Q: The target is a thioesterase domain-containing protein from Alphaproteobacteria: MVMLKTETSIPSWVPEGYRKLGWHAGFDVLIGPMYYKKDEDGNFKFITKILDKHLNANGVAHGGFSMTLTDIFFGTLAFVASGKKLTSTVSLNCNFVSPGLQDEIIECDAKVTRTTRSMVFIDGNLISKDKVIVSASGIWKILNQ

The starting design is an 85-residue minibinder: GETRDIDASLTLDEDPVDLGFSVKAGGRIVSVFVKKENDDGTANLQIVIGGKIYNAIVPVIKTDDPVPEEELAEKISEIVAVLEQ

Computed backbone of the complex, before any changes:
Amino acid sequence: MVMLKTETSIPSWVPEGYRKLGWHAGFDVLIGPMYYKKDEDGNFKFITKILDKHLNANGVAHGGFSMTLTDIFFGTLAFVASGKKLTSTVSLNCNFVSPGLQDEIIECDAKVTRTTRSMVFIDGNLISKDKVIVSASGIWKILNQ
Amino acid sequence: GETRDIDASLTLDEDPVDLGFSVKAGGRIVSVFVKKENDDGTANLQIVIGGKIYNAIVPVIKTDDPVPEEELAEKISEIVAVLEQ
Repeated sequence: MVMLKTETSIPSWVPEGYRKLGWHAGFDVLIGPMYYKKDEDGNFKFITKILDKHLNANGVAHGGFSMTLTDIFFGTLAFVASGKKLTSTVSLNCNFVSPGLQDEIIECDAKVTRTTRSMVFIDGNLISKDKVIVSASGIWKILNQ
Repeated sequence: GETRDIDASLTLDEDPVDLGFSVKAGGRIVSVFVKKENDDGTANLQIVIGGKIYNAIVPVIKTDDPVPEEELAEKISEIVAVLEQ
């Protein structure tokens, strides 16, 4: 009976402890699904799989998909770093270092380099195993609450 | 901006305290962020819809079972209707 809802369940490729990111609305649905986990140290891990809908005409992950994924993951880190205040992207620079292939698992390896009263600075990579797909840096503005 | 106490409860199948979530409710995208969980079983929510930010205190019931997206959207619609009055 509830097996008809397996499409809303966590796919088997997702490691234990992860939950769905972005819930169920807007652009994140078109890009997703994406998943996150808060580890015991309070650090957030983010993961997704490259699906056929993410590919460009060359059959590898579309640069636009990779940039959007970076914006979502880094933006979530900015949200957390600001004390869970809403933020907006000011700047995001991405270098598309290696092609992402269908079925590869992308993880986020990024860190907040600085948080001011109004800005969050983040540098990092999207990786698949030991392959760097995107090398990125960006700036998020902390919005008035 | 003032915080509103709302009687309508919200049942969640995940722990949104870590991060926010979005649902489509009444044809609009509504983002919900749990700012604080209170000892009395309520939570302080920040709700974003149409570029406007609302603050609310609502009862929250957590469950281990999945909550259908339609049920969640219905409850969010109820909360938003109160907030926009």

How does it sit?

A: Binder Leu19 nestles among target Tyr36, Phe44, Thr76 and Phe79. Binder Ser22 pairs backbones with target His24, while binder Phe33, Gln46 and Ile53 cover target Leu86. All structures and binding effects here are computed, not measured. Each variant is compared with the baseline, the best design so far.

Q: What does the binder substitution Asp65Glu do?

A: Asp65 lies in a loop with no lasting target contact. Predicted affinity is essentially unchanged. Glutamate finds no partner either, so the baseline stays.

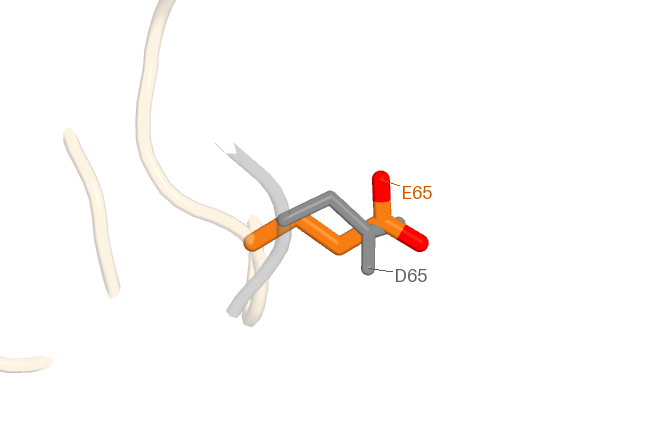
Asp65Glu, with the old side chain gray and the new orange; target residues, otherwise blue, are too distant to appear. Throughout, dashed lines are the polar contacts of just the one model drawn; only those that persist from model to model count as bonds in the text.

Q: And Glu14Gln with Asp18Glu, in the first helix?

A: Glu14 has no steady partner; Asp18 forms a salt bridge with target Lys38 and touches target Phe44 and Lys84. The variant is level by the score and set aside. Glu18 adds a salt bridge to target Lys84, perhaps too exposed to water to matter.

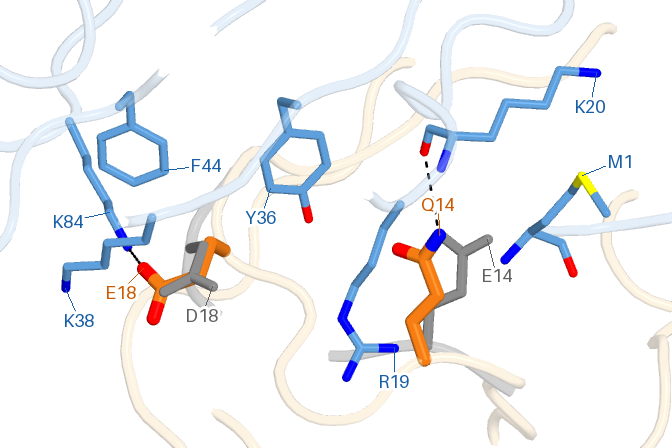
Asp18Glu and Glu14Gln, with target Arg19, Lys38, Phe44 and Lys84.

Q: What about Ile29Leu?

A: Ile29, on strand 3, rests against target Ala25. Predicted affinity holds steady, and isoleucine stays. Leucine makes the same contact, suggesting either hydrophobic shape fits.

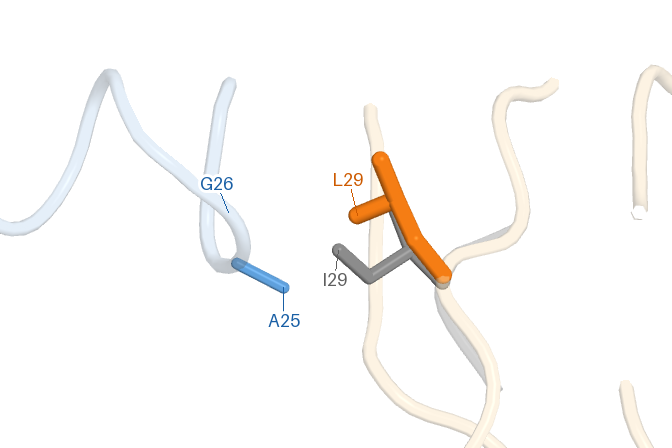
Ile29Leu beside target Ala25 and Gly26.

Q: How do Asp18Asn, Ser22Glu and Phe33Tyr fare together?

A: Asp18 bridges to target Lys38, Ser22 pairs with target His24, and Phe33 touches target Phe79 and Leu86. Predicted affinity falls sharply, and the variant is dropped. No reliable pose emerges. Moving a charge or adding a hydroxyl to a hydrophobic patch could hurt, but no substitution is isolated.

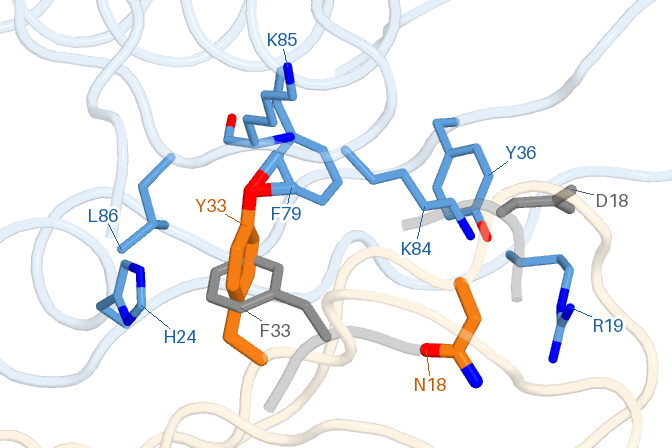
Asp18Asn and Phe33Tyr, with target Tyr36, Phe79, Lys84 and Leu86.

Q: What about Ser22Ala with Leu72Phe?

A: Ser22 holds target His24 through its backbone; Leu72, on the second helix, has no regular contact. The score shows a tie, so neither is kept. Ala22 pairs with target Gly22 and His24 and touches target Trp23, while Phe72 reaches target Leu4. Backbone pairing apparently needs no serine hydroxyl.

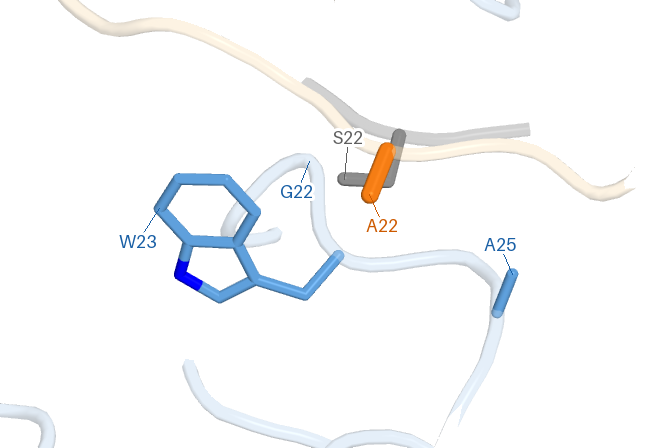
Ser22Ala with target Gly22, Trp23 and Ala25.

Q: And Glu69Asp?

A: Glu69, on the second helix, leans on target His24. Predicted affinity hardly moves, and the baseline stays. The shorter aspartate only grazes that histidine, suggesting the contact contributes little, though binder Asp18 also gains a salt bridge to target Arg19.

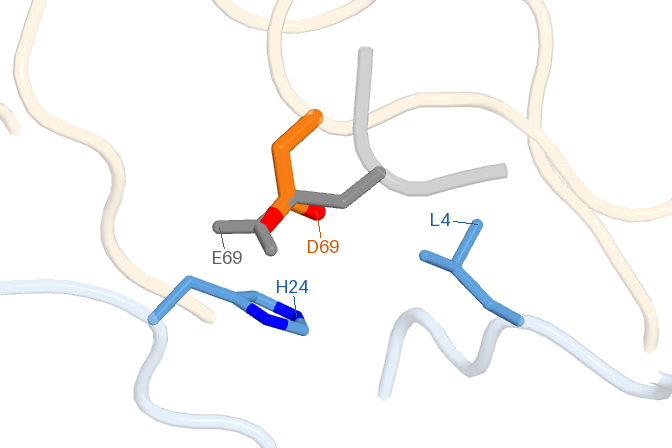
Glu69Asp near target Leu4 and His24.

Q: What follows from Glu14Asp, Ser22Thr and Gln46Leu?

A: Glu14 is free, Ser22 pairs with target His24, and Gln46 touches target Leu86 and hydrogen-bonds to target Gln145. The variant is comparable by the score and not adopted. The pose shifts: Thr22 adds target Gly22 and Trp23, Leu46 keeps only the hydrophobic contact, and binder Asp18 loses its salt bridge. Gains and losses may cancel.

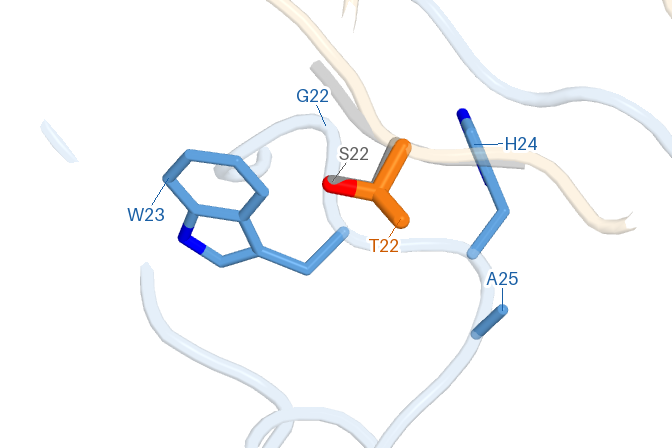
Ser22Thr with target Gly22, Trp23, His24 and Ala25.

Q: And Asp13Leu, Phe33Leu and Glu69Tyr?

A: Loop residue Asp13 is unengaged, Phe33 touches target Phe79 and Leu86, and Glu69 meets target His24. Predicted affinity is similar, so none carries forward. In a shifted pose, Leu33 touches target Phe79 and Lys84, and Tyr69 adds target Met3. Binder Val48 now covers target Leu86, possibly compensating for the lost ring.

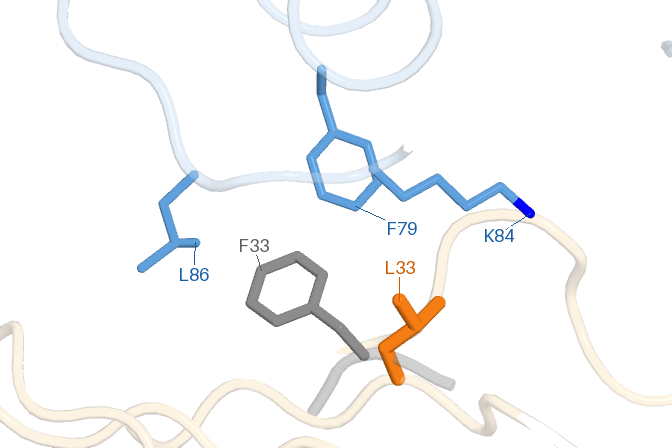
Phe33Leu with target Phe79, Lys84 and Leu86.

Q: What does Glu69Ser do?

A: It replaces the side chain lying against target His24. The predicted effect is neutral, leaving the baseline in place. Serine merely brushes target Leu4 and Lys5, again suggesting the glutamate is dispensable.

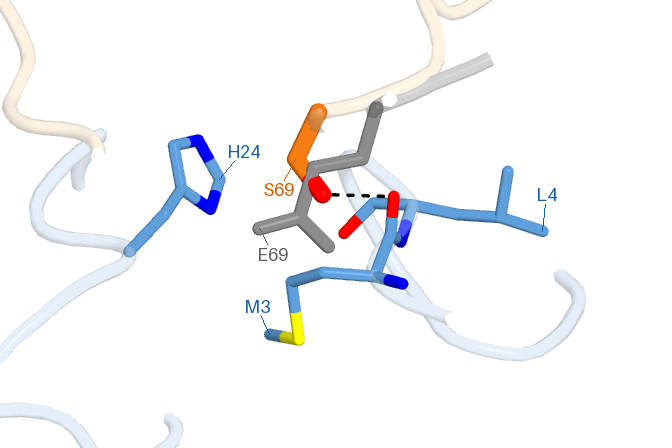
Glu69Ser near target Met3, Leu4 and His24.

Q: How about Lys24Glu with Glu69Val?

A: Binder Lys24, on strand 2, skims target Ala25, and Glu69 meets target His24. The pair is predicted to stabilize the complex and becomes the baseline. Val69 keeps the histidine contact, while Glu24 only brushes the same loop. The contacts do not explain the gain or show which substitution supplies it.

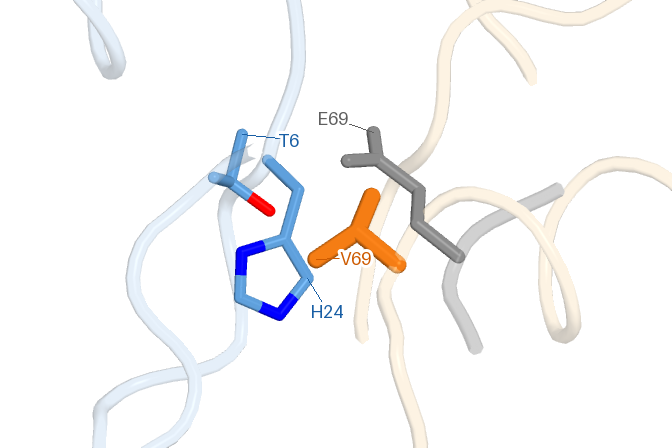
Glu69Val with target Thr6 and His24.

Q: And Glu14Asp, Leu19Tyr and Ser22Ile?

A: In this baseline, Glu14 grazes target Arg19, Leu19 sits among target Tyr36, Phe44 and Thr76, and Ser22 runs along target Gly22 to His24. The variant is far inferior by the score and discarded. Ile22 still pairs with that loop, but Tyr19 leaves the pocket and scarcely reaches target Lys84. Tyrosine is plausibly too large or polar, though the other substitutions may contribute.

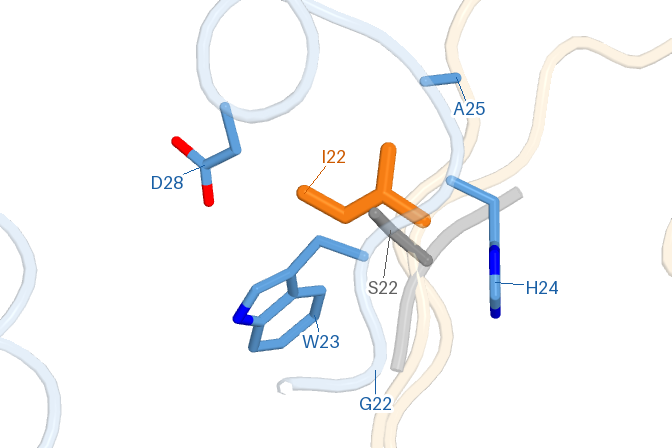
Ser22Ile with target Gly22, Trp23, His24, Ala25 and Asp28.

Q: What about Leu19Ala with Val23Pro?

A: Leu19 occupies that pocket, and Val23, on strand 2, lightly touches target His24 and Ala25. The pair is predicted to destabilize the complex greatly and is dropped. The binder cannot be placed with confidence. Alanine probably underfills the pocket, and proline, lacking an amide hydrogen, may disrupt the strand.

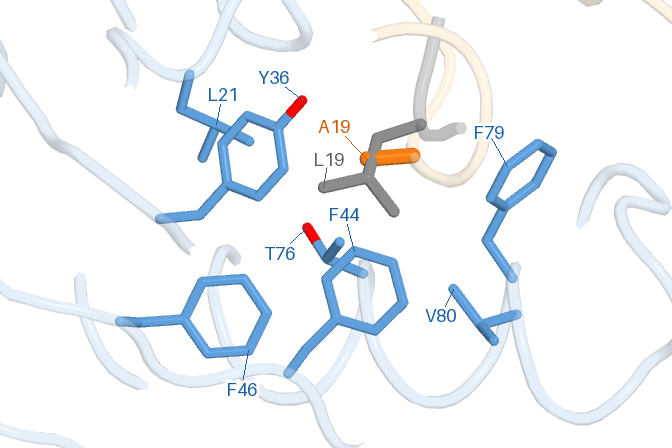
Leu19Ala with target Tyr36, Phe44, Thr76 and Phe79.

Q: And Val69Ile?

A: Val69 rests on target His24. Predicted affinity stays about level, so valine remains. Isoleucine keeps that contact, and its extra carbon seems to offer little.

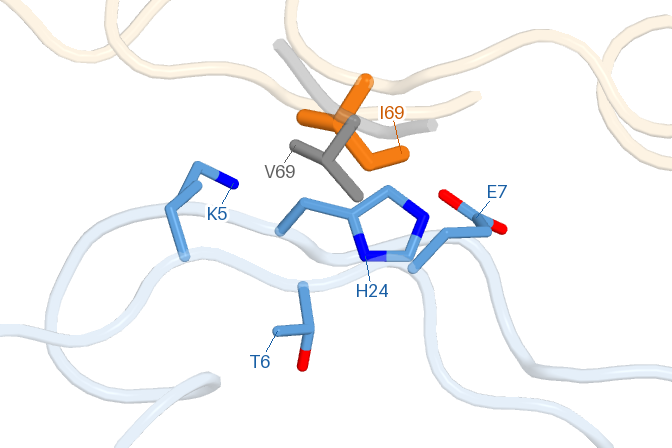
Val69Ile near target Lys5, Thr6, Glu7 and His24.

Q: How do Val17Glu, Phe33Arg and Val67Thr fare?

A: Val17 grazes target Lys84, Phe33 touches target Trp23, Phe79 and Leu86, and loop residue Val67 is free. Predicted affinity falls, and the baseline stands. Arg33 loses the tryptophan, Glu17 has no steady partner, and binder Asp18 loses target Lys38 and Phe44. A charge probably suits the hydrophobic patch poorly, although arginine's effect is not isolated.

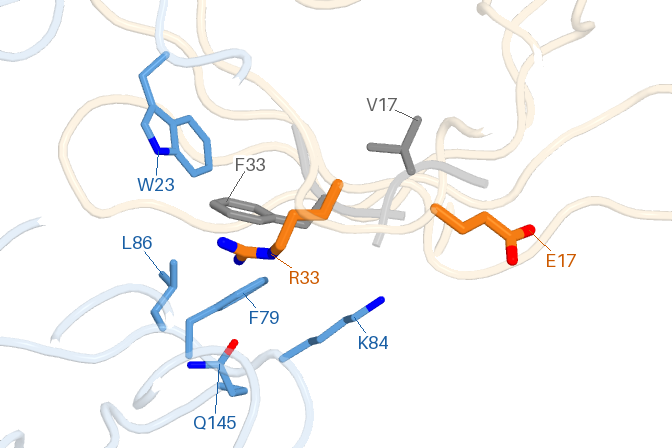
Phe33Arg and Val17Glu, with target Trp23, Phe79, Lys84 and Leu86.

Q: What does Asp15Ser do?

A: Asp15, on the first helix, lies against target Arg19. Predicted affinity rises sharply, making this the baseline. Ser15 hydrogen-bonds to the backbone of target Lys20 and touches target Tyr36. Binder Glu14 gains a salt bridge to target Arg19, and binder Asp18 trades target Lys38 and Phe44 for a hydrogen bond to Tyr36. A small, neutral hydroxyl likely lets the helix settle where a carboxylate fits poorly.

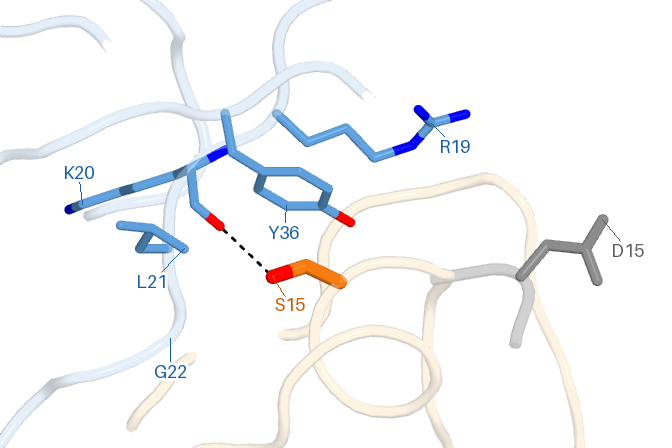
Asp15Ser, with the old binder laid onto the new pose, near target Arg19, Lys20 and Tyr36.

Q: And Gln46Met, Gly50Asp and Val69Ala?

A: Gln46, on strand 4, contacts target Leu86 and Gln145, loop residue Gly50 is unengaged, and Val69 touches target Glu7 and His24. The variant is superior by the score, and all three carry forward. Met46 keeps target Leu86 but loses the hydrogen bond, Asp50 stays free, and Ala69 and binder Val23 touch target His24. Methionine may suit the leucine better, but cannot take sole credit, and the earlier variant carrying Leu46 shows no gain.

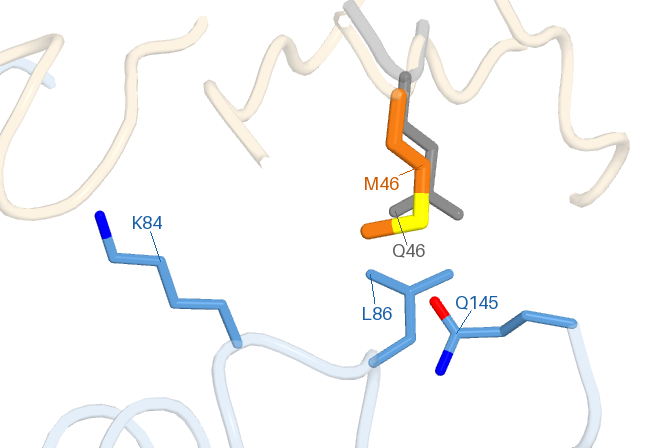
Gln46Met with target Lys84, Leu86 and Gln145.

Q: What about Ser15Thr, Phe33Trp and Asp65Thr?

A: Ser15 engages target Lys20 and Tyr36, Phe33 covers its hydrophobic patch, and Asp65 is free. This set is predicted to destabilize the complex and is not kept. Thr15 touches target Leu21 and hydrogen-bonds to target Tyr36 instead of the backbone. Trp33 keeps the same partners, but binder Val48 loses target Leu86. Added bulk at either site may be responsible.

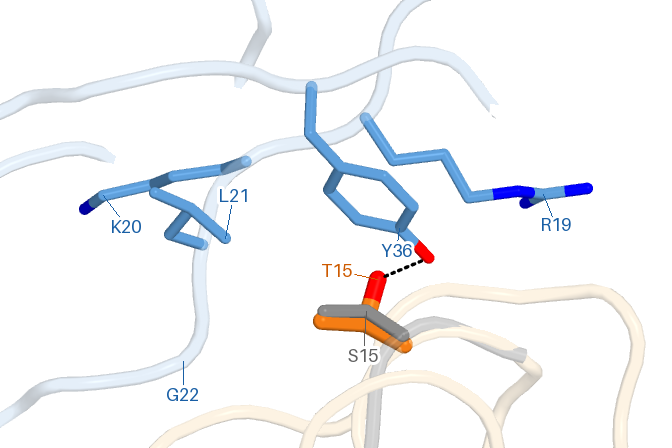
Ser15Thr with target Lys20, Leu21 and Tyr36.

Q: And Ser22His with Ile53Lys?

A: Ser22 bonds to the backbone of target Gly22, His24 and Ala25; Ile53, on strand 5, touches target Leu86. Predicted affinity falls, so the baseline stays. His22 adds target Trp23 and Asp28, and Lys53 bonds to the backbone of target Asn144, but binder Phe33 loses the tryptophan. Crowding by histidine, or a charge beside the leucine, may outweigh the added bonds.

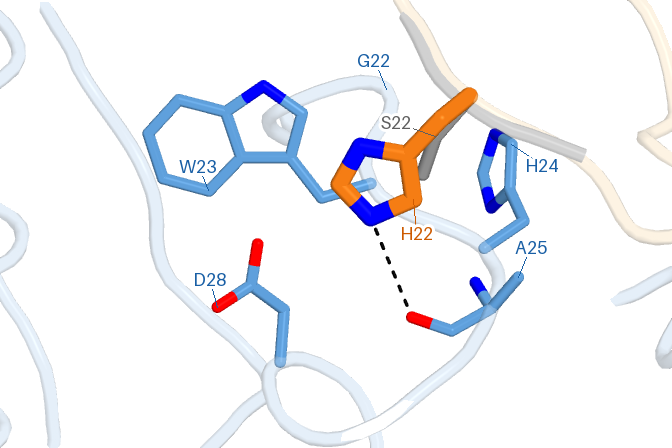
Ser22His with target Gly22, Trp23, His24, Ala25 and Asp28.

Q: Which design is best overall?

A: The one carrying Asp15Ser, Lys24Glu, Gln46Met, Gly50Asp and Glu69Ala. Its predicted affinity is far above the start's, and its interface is modelled confidently: GETRDIDASLTLDESPVDLGFSVEAGGRIVSVFVKKENDDGTANLMIVIDGKIYNAIVPVIKTDDPVPAEELAEKISEIVAVLEQ

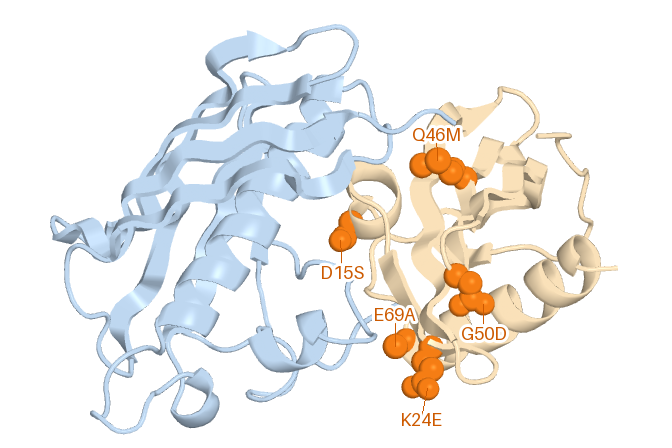
The final complex, target pale blue and binder pale orange, with side chains that differ from the start as orange spheres.

Q: What does this target want from a binder?

A: The predictions favor serine at binder position 15, the clearest single gain, bonding to the backbone of target Lys20. They favor leucine at 19 against target Tyr36, Phe44 and Thr76, with an acidic residue at 18. Position 22 pairs backbones with target Gly22 and His24 and tolerates small side chains. Phenylalanine at 33 and hydrophobic residues at 46, 48 and 53 cover the patch around target Leu86, while 69 is permissive.

The warnings all come from combined substitutions, so they are less certain. The predictions disfavor resizing binder Leu19, bulk at 15 or 22, proline at 23, and positive charge at 33 or 53.